User: A histidine sits among leucines and glutamines on one helix of this target, a cyanobacterial hemerythrin HHE cation binding domain-containing protein. How does a 64-residue minibinder meet that surface?

Target: MVATLKDNQRKAIAMKLADMKVLQNQLIANEQKLISAINDGEITKRLQDMLKDDRESLGTIEAAIAKFGTASEPQEKVKNLTQTVDKIMGGSELDLYEKALQHEGMKHQLVMTGMLVHKCAQTAGEDWEEAIDPINKVNFQNRAHQEQLKAVIYALGTRELVGKEPDTSIWAAVEDGIAAAKGLFSGLAS

Starting binder: SDEEEKKKALPILIDNFFFVFSSLSGDPELVERIRKEVQRAVDEGKSIREVIRIMNAHYLKLIS

Predicted starting complex, target first:
């Protein structure tokens, strides 16, 4: 078995995987609340597609945790954050576009955490890489979701802040943004 | 209770905002100016909603 130092490093990766699970669960909860609150068919359809993807991503994270074999608790600060966001998402403190902004920010945080985990496992190699490699798909998908969420935020914000309908071209621009994001991630090793 | 929970929430939301914002911005002078603006709002006793709206306005500008 790996020496004491490698055990500490393995537990650190396991903690980041646990962070990803907690973040992904909260993203699913956020989407459920947003879908129920938003009265716009285009936006709710996109959120429902992202919800389906995020449930699959949760399963991928859980499988990676199980295959990695070392368990850890998530960071206390990440648990506190998700609990706080959950209350904000369910409350009346924020308007809908502001809730979408909070949700998109948490997507970014998950992407950053997942990229770190994946790159660290690639550097370590061996069974670490094998167990964690599927996380790259989660990262790629969440990055694509961020492009969709920018358009959602714009659409909601245009209505809520200006009282006007958003420019319909924003939805076509989303598809271009997703394609561009996929191109940028095509260079990431798997 | 609920008000005490909201008071505990604000530092958590502020810390996370700057973690996310600084990772995207790449402009440490902008981050520091926003940090001072947020701190002034907290020191002035602005509500949690008012502070969140300040942060959200900057985040929206950043990702637009």
């Amino acid at each position: 078995m790996v020496a004491t130092l490698k055990d500490n490093q393995r537990k650190a990766i396991a903690m980041k995987l646990a962070d990803m699970k907690v973040l992904q669960n909260q993203l699913i909860a956020n989407e459920q609340k947003l879908i129920s609150a938003i009265n716009d068919g285009e936006i709710t359809k996109r959120l429902q597609d992202m919800l389906k993807d995020d449930r699959e991503s949760l399963g991928t994270i859980e499988a990676a945790i199980a295959k990695f074999g070392t368990a850890s608790e998530p960071q206390e600060k990440v648990k506190n954050l998700t609990q706080t966001v959950d209350k904000i998402m369910g409350g009346s403190e924020l308007d809908l576009y502001e809730k979408a902004l909070q949700h998109e920010g948490m997507k970014h945080q998950l992407v950053m955490t997942g990229m770190l985990v994946h790159k660290c496992a690639q550097t370590a190699g061996e069974d670490w890489e094998e167990a964690i490699d599927p996380i790259n798909k989660v990262n790629f998908q969440n990055r694509a979701h961020q492009e969709q969420l920018k358009a959602v935020i714009y659409a909601l914000g245009t209505r809520e802040l200006v009282g006007k309908e958003p420019d319909t071209s924003i939805w076509a621009a989303v598809e271009d943004g997703i394609a561009a994001a996929k191109g940028l991630f095509s260079g990431l090793a798997s | 209770s609920d008000e005490e929970e909201k008071k505990k929430a604000l530092p958590i939301l502020i810390d996370n905002f700057f973690f996310v914002f600084s990772s995207l911005s790449g402009d440490p002078e902008l981050v520091e100016r926003i940090r001072k603006e947020v701190q002034r709002a907290v020191d002035e006793g602005k509500s949690i909603r008012e502070v969140i709206r300040i942060m959200n306005a900057h985040y929206l500008k950043l990702i637009s």

Expert: Through its first and third helices. That histidine is His108; residues numbered 80 and above are the target's, and lower ones the binder's. All structures and binding effects here come from prediction, not laboratory tests.

User: Is K6H+A9N+L60D a tighter or looser binder than the parent, our best design so far?

Expert: Far looser, by prediction, with no reliable pose. In the parent, Lys6 pairs with Glu93, Ala9 grazes Thr84 and Leu60 rests on Leu101. A charge beside that leucine may be costly, though the edits can't be separated.

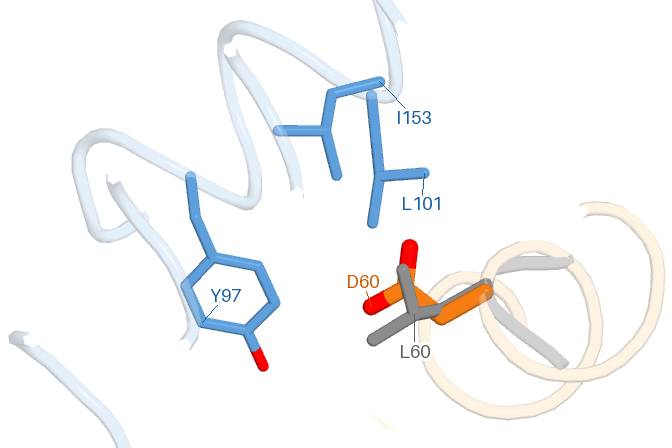
L60D on the parent's pose near Tyr97, Leu101 and Ile153, with old side chains gray, new ones orange and target residues blue. Throughout, dashed lines are the polar contacts of just the one model drawn; the discussion ignores those that don't recur across predictions.

User: What's the binding outcome of S23T+N56A+Y59V?

Expert: A large predicted reduction, leaving the placement uncertain. The parent's Ser23, Asn56 and Tyr59 hydrogen-bond to His108, Gln102 and Glu104, respectively. Alanine and valine cannot make such side-chain bonds, which may contribute.

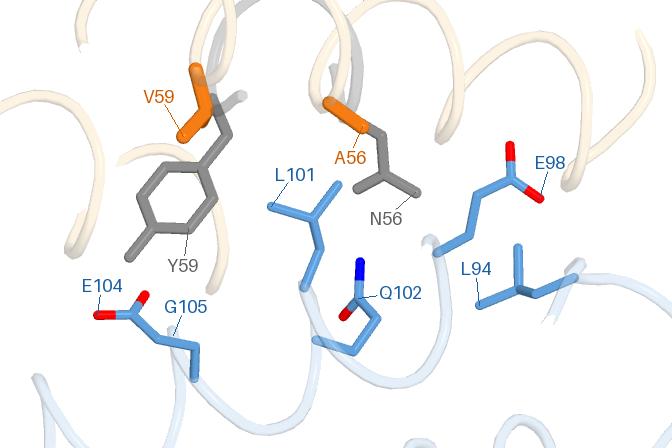
Y59V and N56A on the parent's pose near Leu101, Gln102 and Glu104.

User: How would you describe the impact of R49K?

Expert: Negligible, the predictions suggest. On helix 3, Arg49 forms a salt bridge with Asp95 and a hydrogen bond to the Glu93 backbone. Lysine only leans on Glu93, so those bonds seem dispensable.

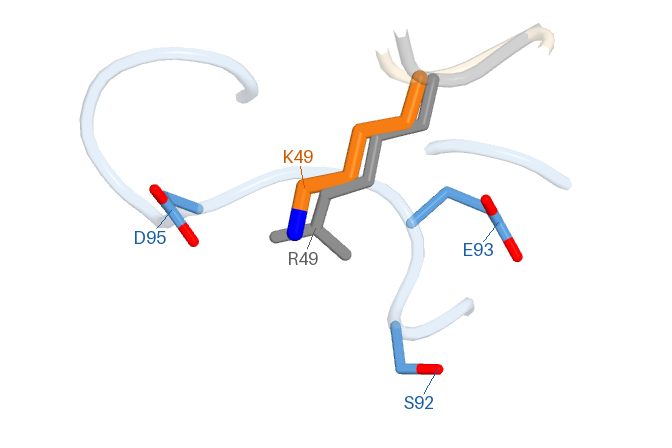
R49K beside Glu93 and Asp95.

User: Is binding preserved in K6Y+A9T+N56H?

Expert: Yes, essentially, as modelled. Tyr6 gives up the Glu93 salt bridge, while Thr9 settles against Thr84. His56 keeps asparagine's contacts with Leu101 and Gln102 and touches Glu98, which Arg53 no longer packs against. Gains and losses may cancel.

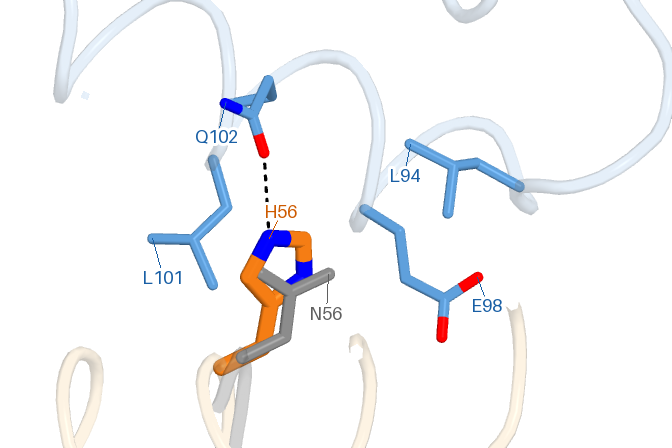
N56H among Glu98, Leu101 and Gln102.

User: Does P11A+N16L+K36E reduce binding?

Expert: Yes, sharply, in a prediction that yields no trustworthy arrangement. Only Asn16, lying against Leu81, has a steady target contact in the parent. Its polar amide may matter, but changing Pro11 or Lys36 could also affect the binder's fold.

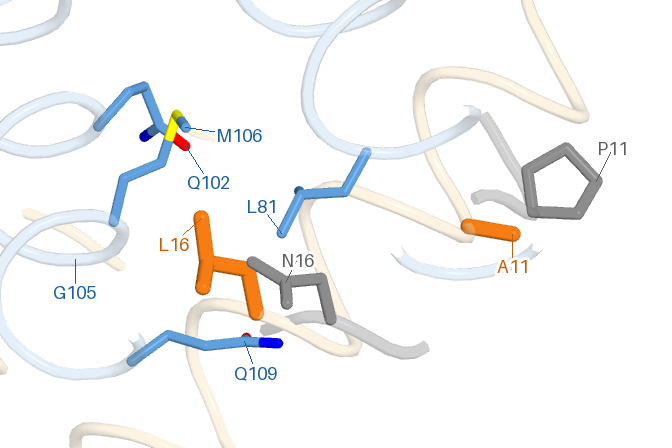
N16L and P11A, shown with Leu81, Gln102 and Gln109.

User: Is Y59T tighter or looser than the parent?

Expert: Looser, as computed. Tyr59 covers Leu101, Glu104 and Gly105 and hydrogen-bonds to Glu104. Threonine just brushes Leu101; it has a hydroxyl too, but apparently lacks the reach.

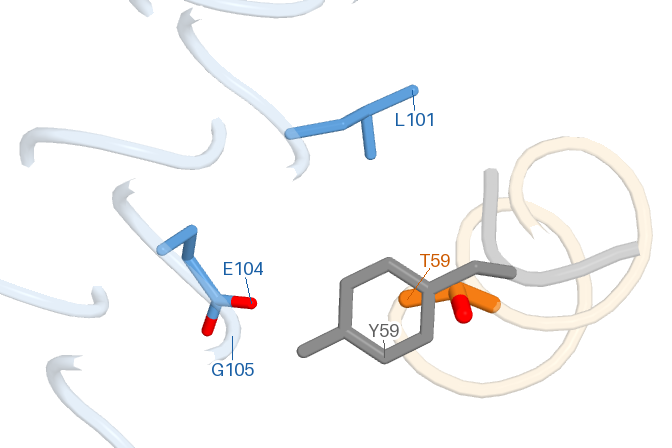
Y59T beside Leu101, Glu104 and Gly105.

User: What comes of I12E+R53N+I63W?

Expert: A steep predicted drop, with no dependable pose. The mutant puts a charge where Ile12 meets Asn80 and Leu81, removes the charge Arg53 offers Asp95 and Glu98, and adds bulk where Ile63 meets Lys150. Any could be responsible.

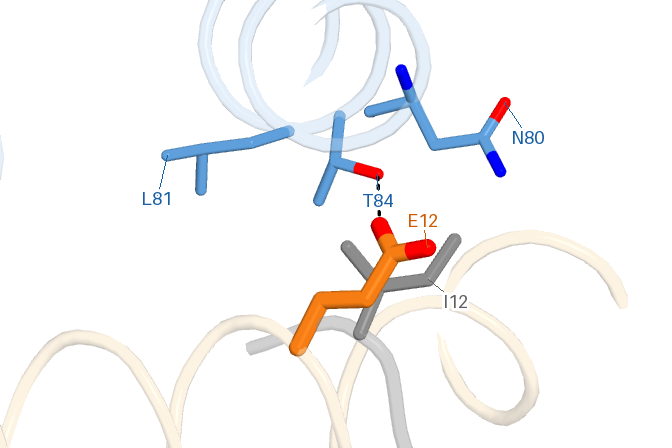
I12E near Asn80, Leu81 and Thr84.

User: What impact does I12Q+L13E+R49N have?

Expert: Strongly negative, the prediction says, and the docking is unresolved. Ile12 and Leu13 normally cover Leu81, Thr84 and Ile88, a largely nonpolar patch that probably suits polar replacements poorly. Arg49's charge goes too, so the cause isn't isolated.

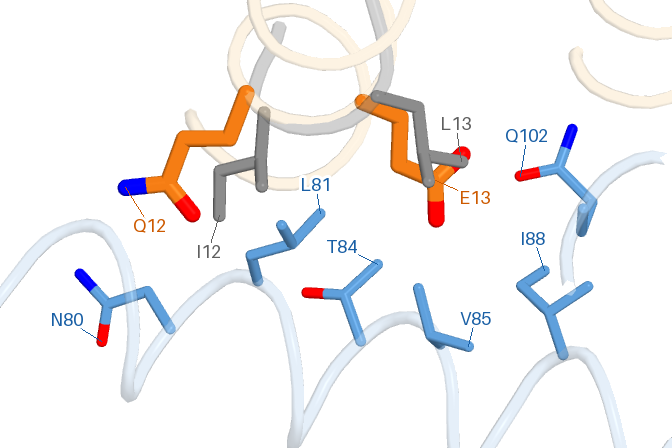
L13E and I12Q on the parent's pose near Leu81, Thr84 and Ile88.

User: Does binding survive Y59D?

Expert: No, it's predicted to fall greatly, with no credible pose. Aspartate removes the ring that covers Leu101 and would bring a negative charge near Glu104. That repulsion could explain why it fares worse than threonine.

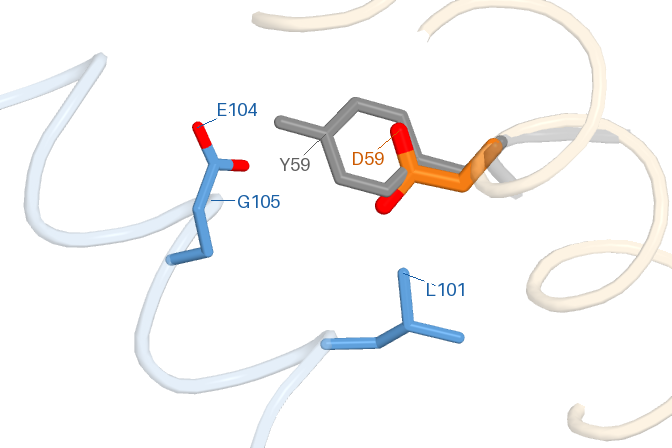
Y59D on the parent's pose near Leu101, Glu104 and Gly105.

User: Does F19L+R53K+N56S weaken binding?

Expert: Yes, as modelled. Phe19 lies on Gln109 and Met112, whereas leucine meets Gln109 and His108. Lys53 retains the salt bridges, and Ser56 trades Leu101 and Gln102 for Tyr97. Val20 gains Gly105, but Leu60 leaves Leu101 and Tyr59 stops packing on Glu104. Thinner packing may be the cost.

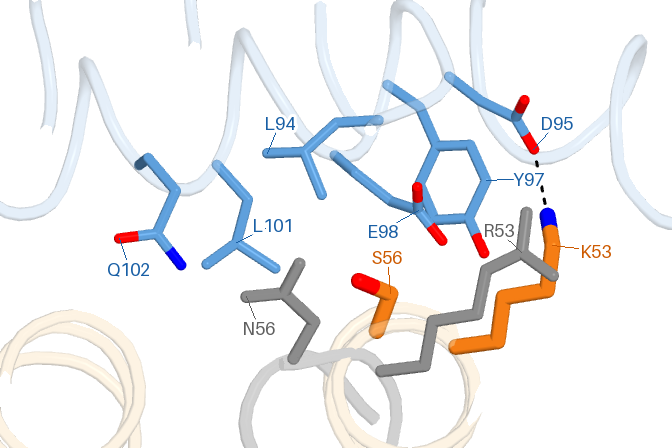
N56S and R53K near Asp95, Tyr97, Glu98 and Gln102.

User: Is L13H+S23V+N56P tighter or looser?

Expert: Much looser, by computation, with no convincing placement. Leu13's spot on Ile88 turns polar, valine cannot replace Ser23's hydrogen bond to His108, and proline may disrupt helix 3. Their shares are unknown.

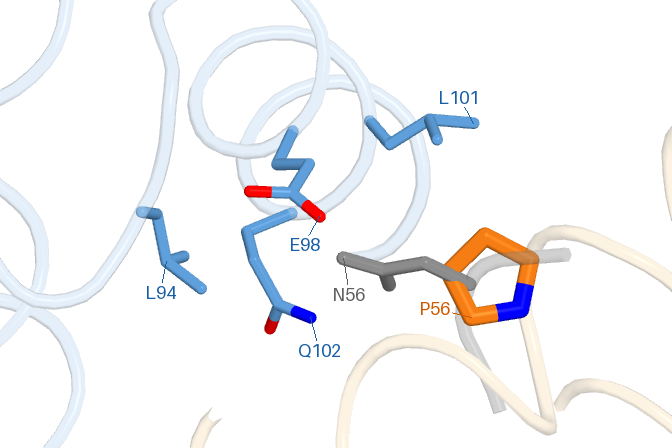
N56P on the parent's pose near Leu101 and Gln102.

User: What's the outcome of S23D+R49K+N56S?

Expert: A large predicted improvement, making this the new parent. Asp23 keeps serine's hydrogen bond to His108 and packs there instead of on Met112. Lys49 now bridges Asp95 and Glu98, and Ser56 shifts to Tyr97. Ile12 gains Thr84 and Leu13 gains Gln102, while Leu24 leaves His108 and some packing on Glu98 and Glu104 goes. A carboxylate is a good partner for histidine, but no mutant tests S23D alone, so credit belongs to the combination.

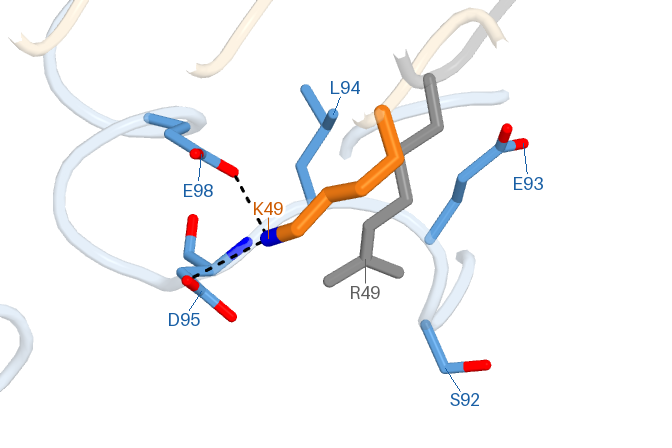
R49K beside Glu93, Asp95 and Glu98.

User: How would you describe the effect of R53K on this parent?

Expert: Negative, according to the prediction. Arg53 forms salt bridges with Asp95 and Glu98, but lysine hardly reaches either, and Lys49 loses Glu98 as well. Arginine's longer, broader side chain seems to organize this cluster better.

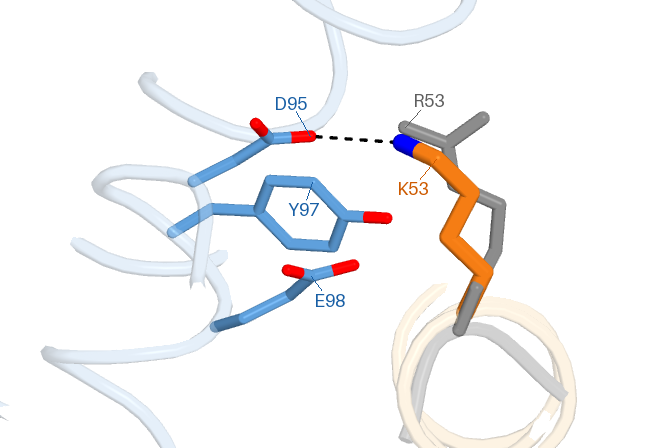
R53K near Asp95, Tyr97 and Glu98.

User: Is binding preserved with L24R?

Expert: Yes, it's expected to stay about level, so the parent stands. Leu24 rests on Lys150; arginine instead pairs with Glu104 and lies on His108, but approaches the like-charged Arg143. Asn16 gains a hydrogen bond to Gln109, while it and Leu13 lose bonds to Gln102. The changes plausibly offset each other.

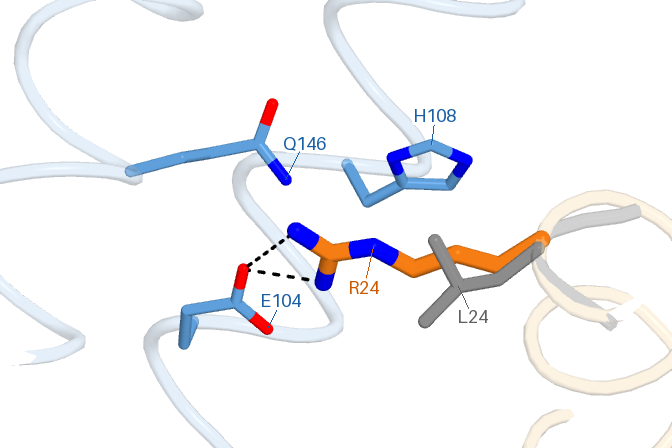
L24R near Glu104, His108 and Gln146, with the parent laid onto the mutant's pose.

User: Does F17D reduce binding?

Expert: Yes, heavily, in the model. Like Phe17, aspartate touches Leu101, and it adds a hydrogen bond to Gln102. However, Leu13's backbone bond to Gln102 and Val20's contact with Gly105 disappear. One new bond probably can't repay swapping an aromatic ring for a charge beside leucine.

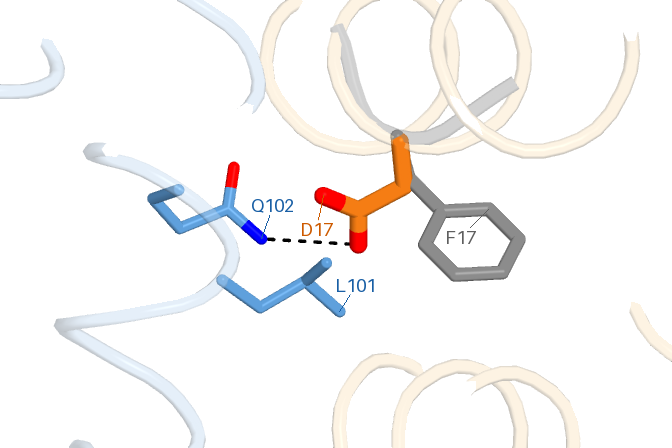
F17D beside Leu101 and Gln102.

User: Is A9M tighter or looser than the parent?

Expert: Tighter, by prediction, and the edit is kept. Ala9 on helix 1 only skims Thr84, while methionine lies against both Thr84 and Ile88. Its long, flexible side chain likely covers nonpolar surface that alanine leaves open.

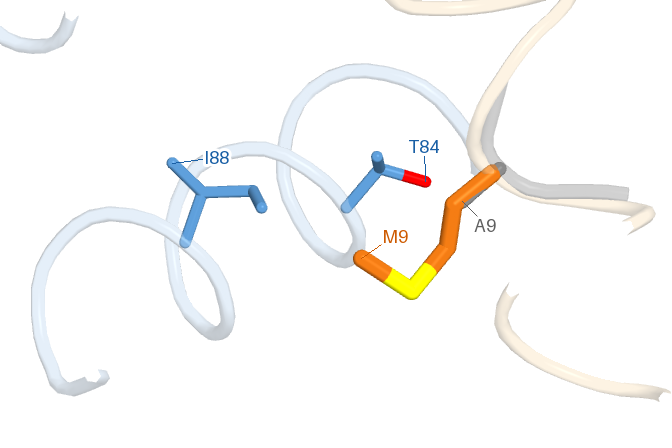
A9M beside Thr84 and Ile88.

User: Which design comes out best overall?

Expert: The one carrying A9M+S23D+R49K+N56S. It has a confidently modelled interface and is predicted to bind far better than the starting design.

Final binder: SDEEEKKKMLPILIDNFFFVFSDLSGDPELVERIRKEVQRAVDEGKSIKEVIRIMSAHYLKLIS

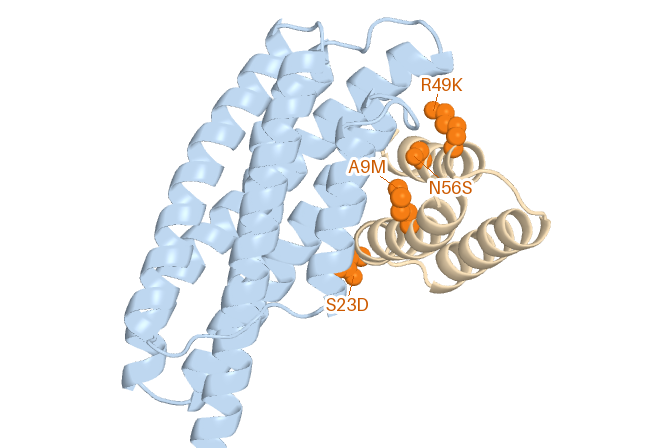
The whole final complex, with the target pale blue, the binder pale orange and side chains that differ from the start as orange spheres.

User: What does this target want from a binder?

Expert: The predictions favor nonpolar cover on Leu81, Thr84 and Ile88, supplied by Met9, Ile12 and Leu13, and aromatic rings on Leu101 from Phe17 and Tyr59, the latter also bonding to Glu104. They favor positive charge facing Asp95 and Glu98, with arginine at 53, while lysine serves at 49. The best design also has Asp23 bonding to His108, Asn16 to Gln102 and a small Ser56 against Tyr97, though none is tested alone. Position 24 accepts leucine or arginine.

They disfavor aspartate at 17 or 59, threonine at 59 and lysine at 53. Polar replacements at 12, 13 or 60 and proline at 56 also look risky, but that evidence comes only from combined edits.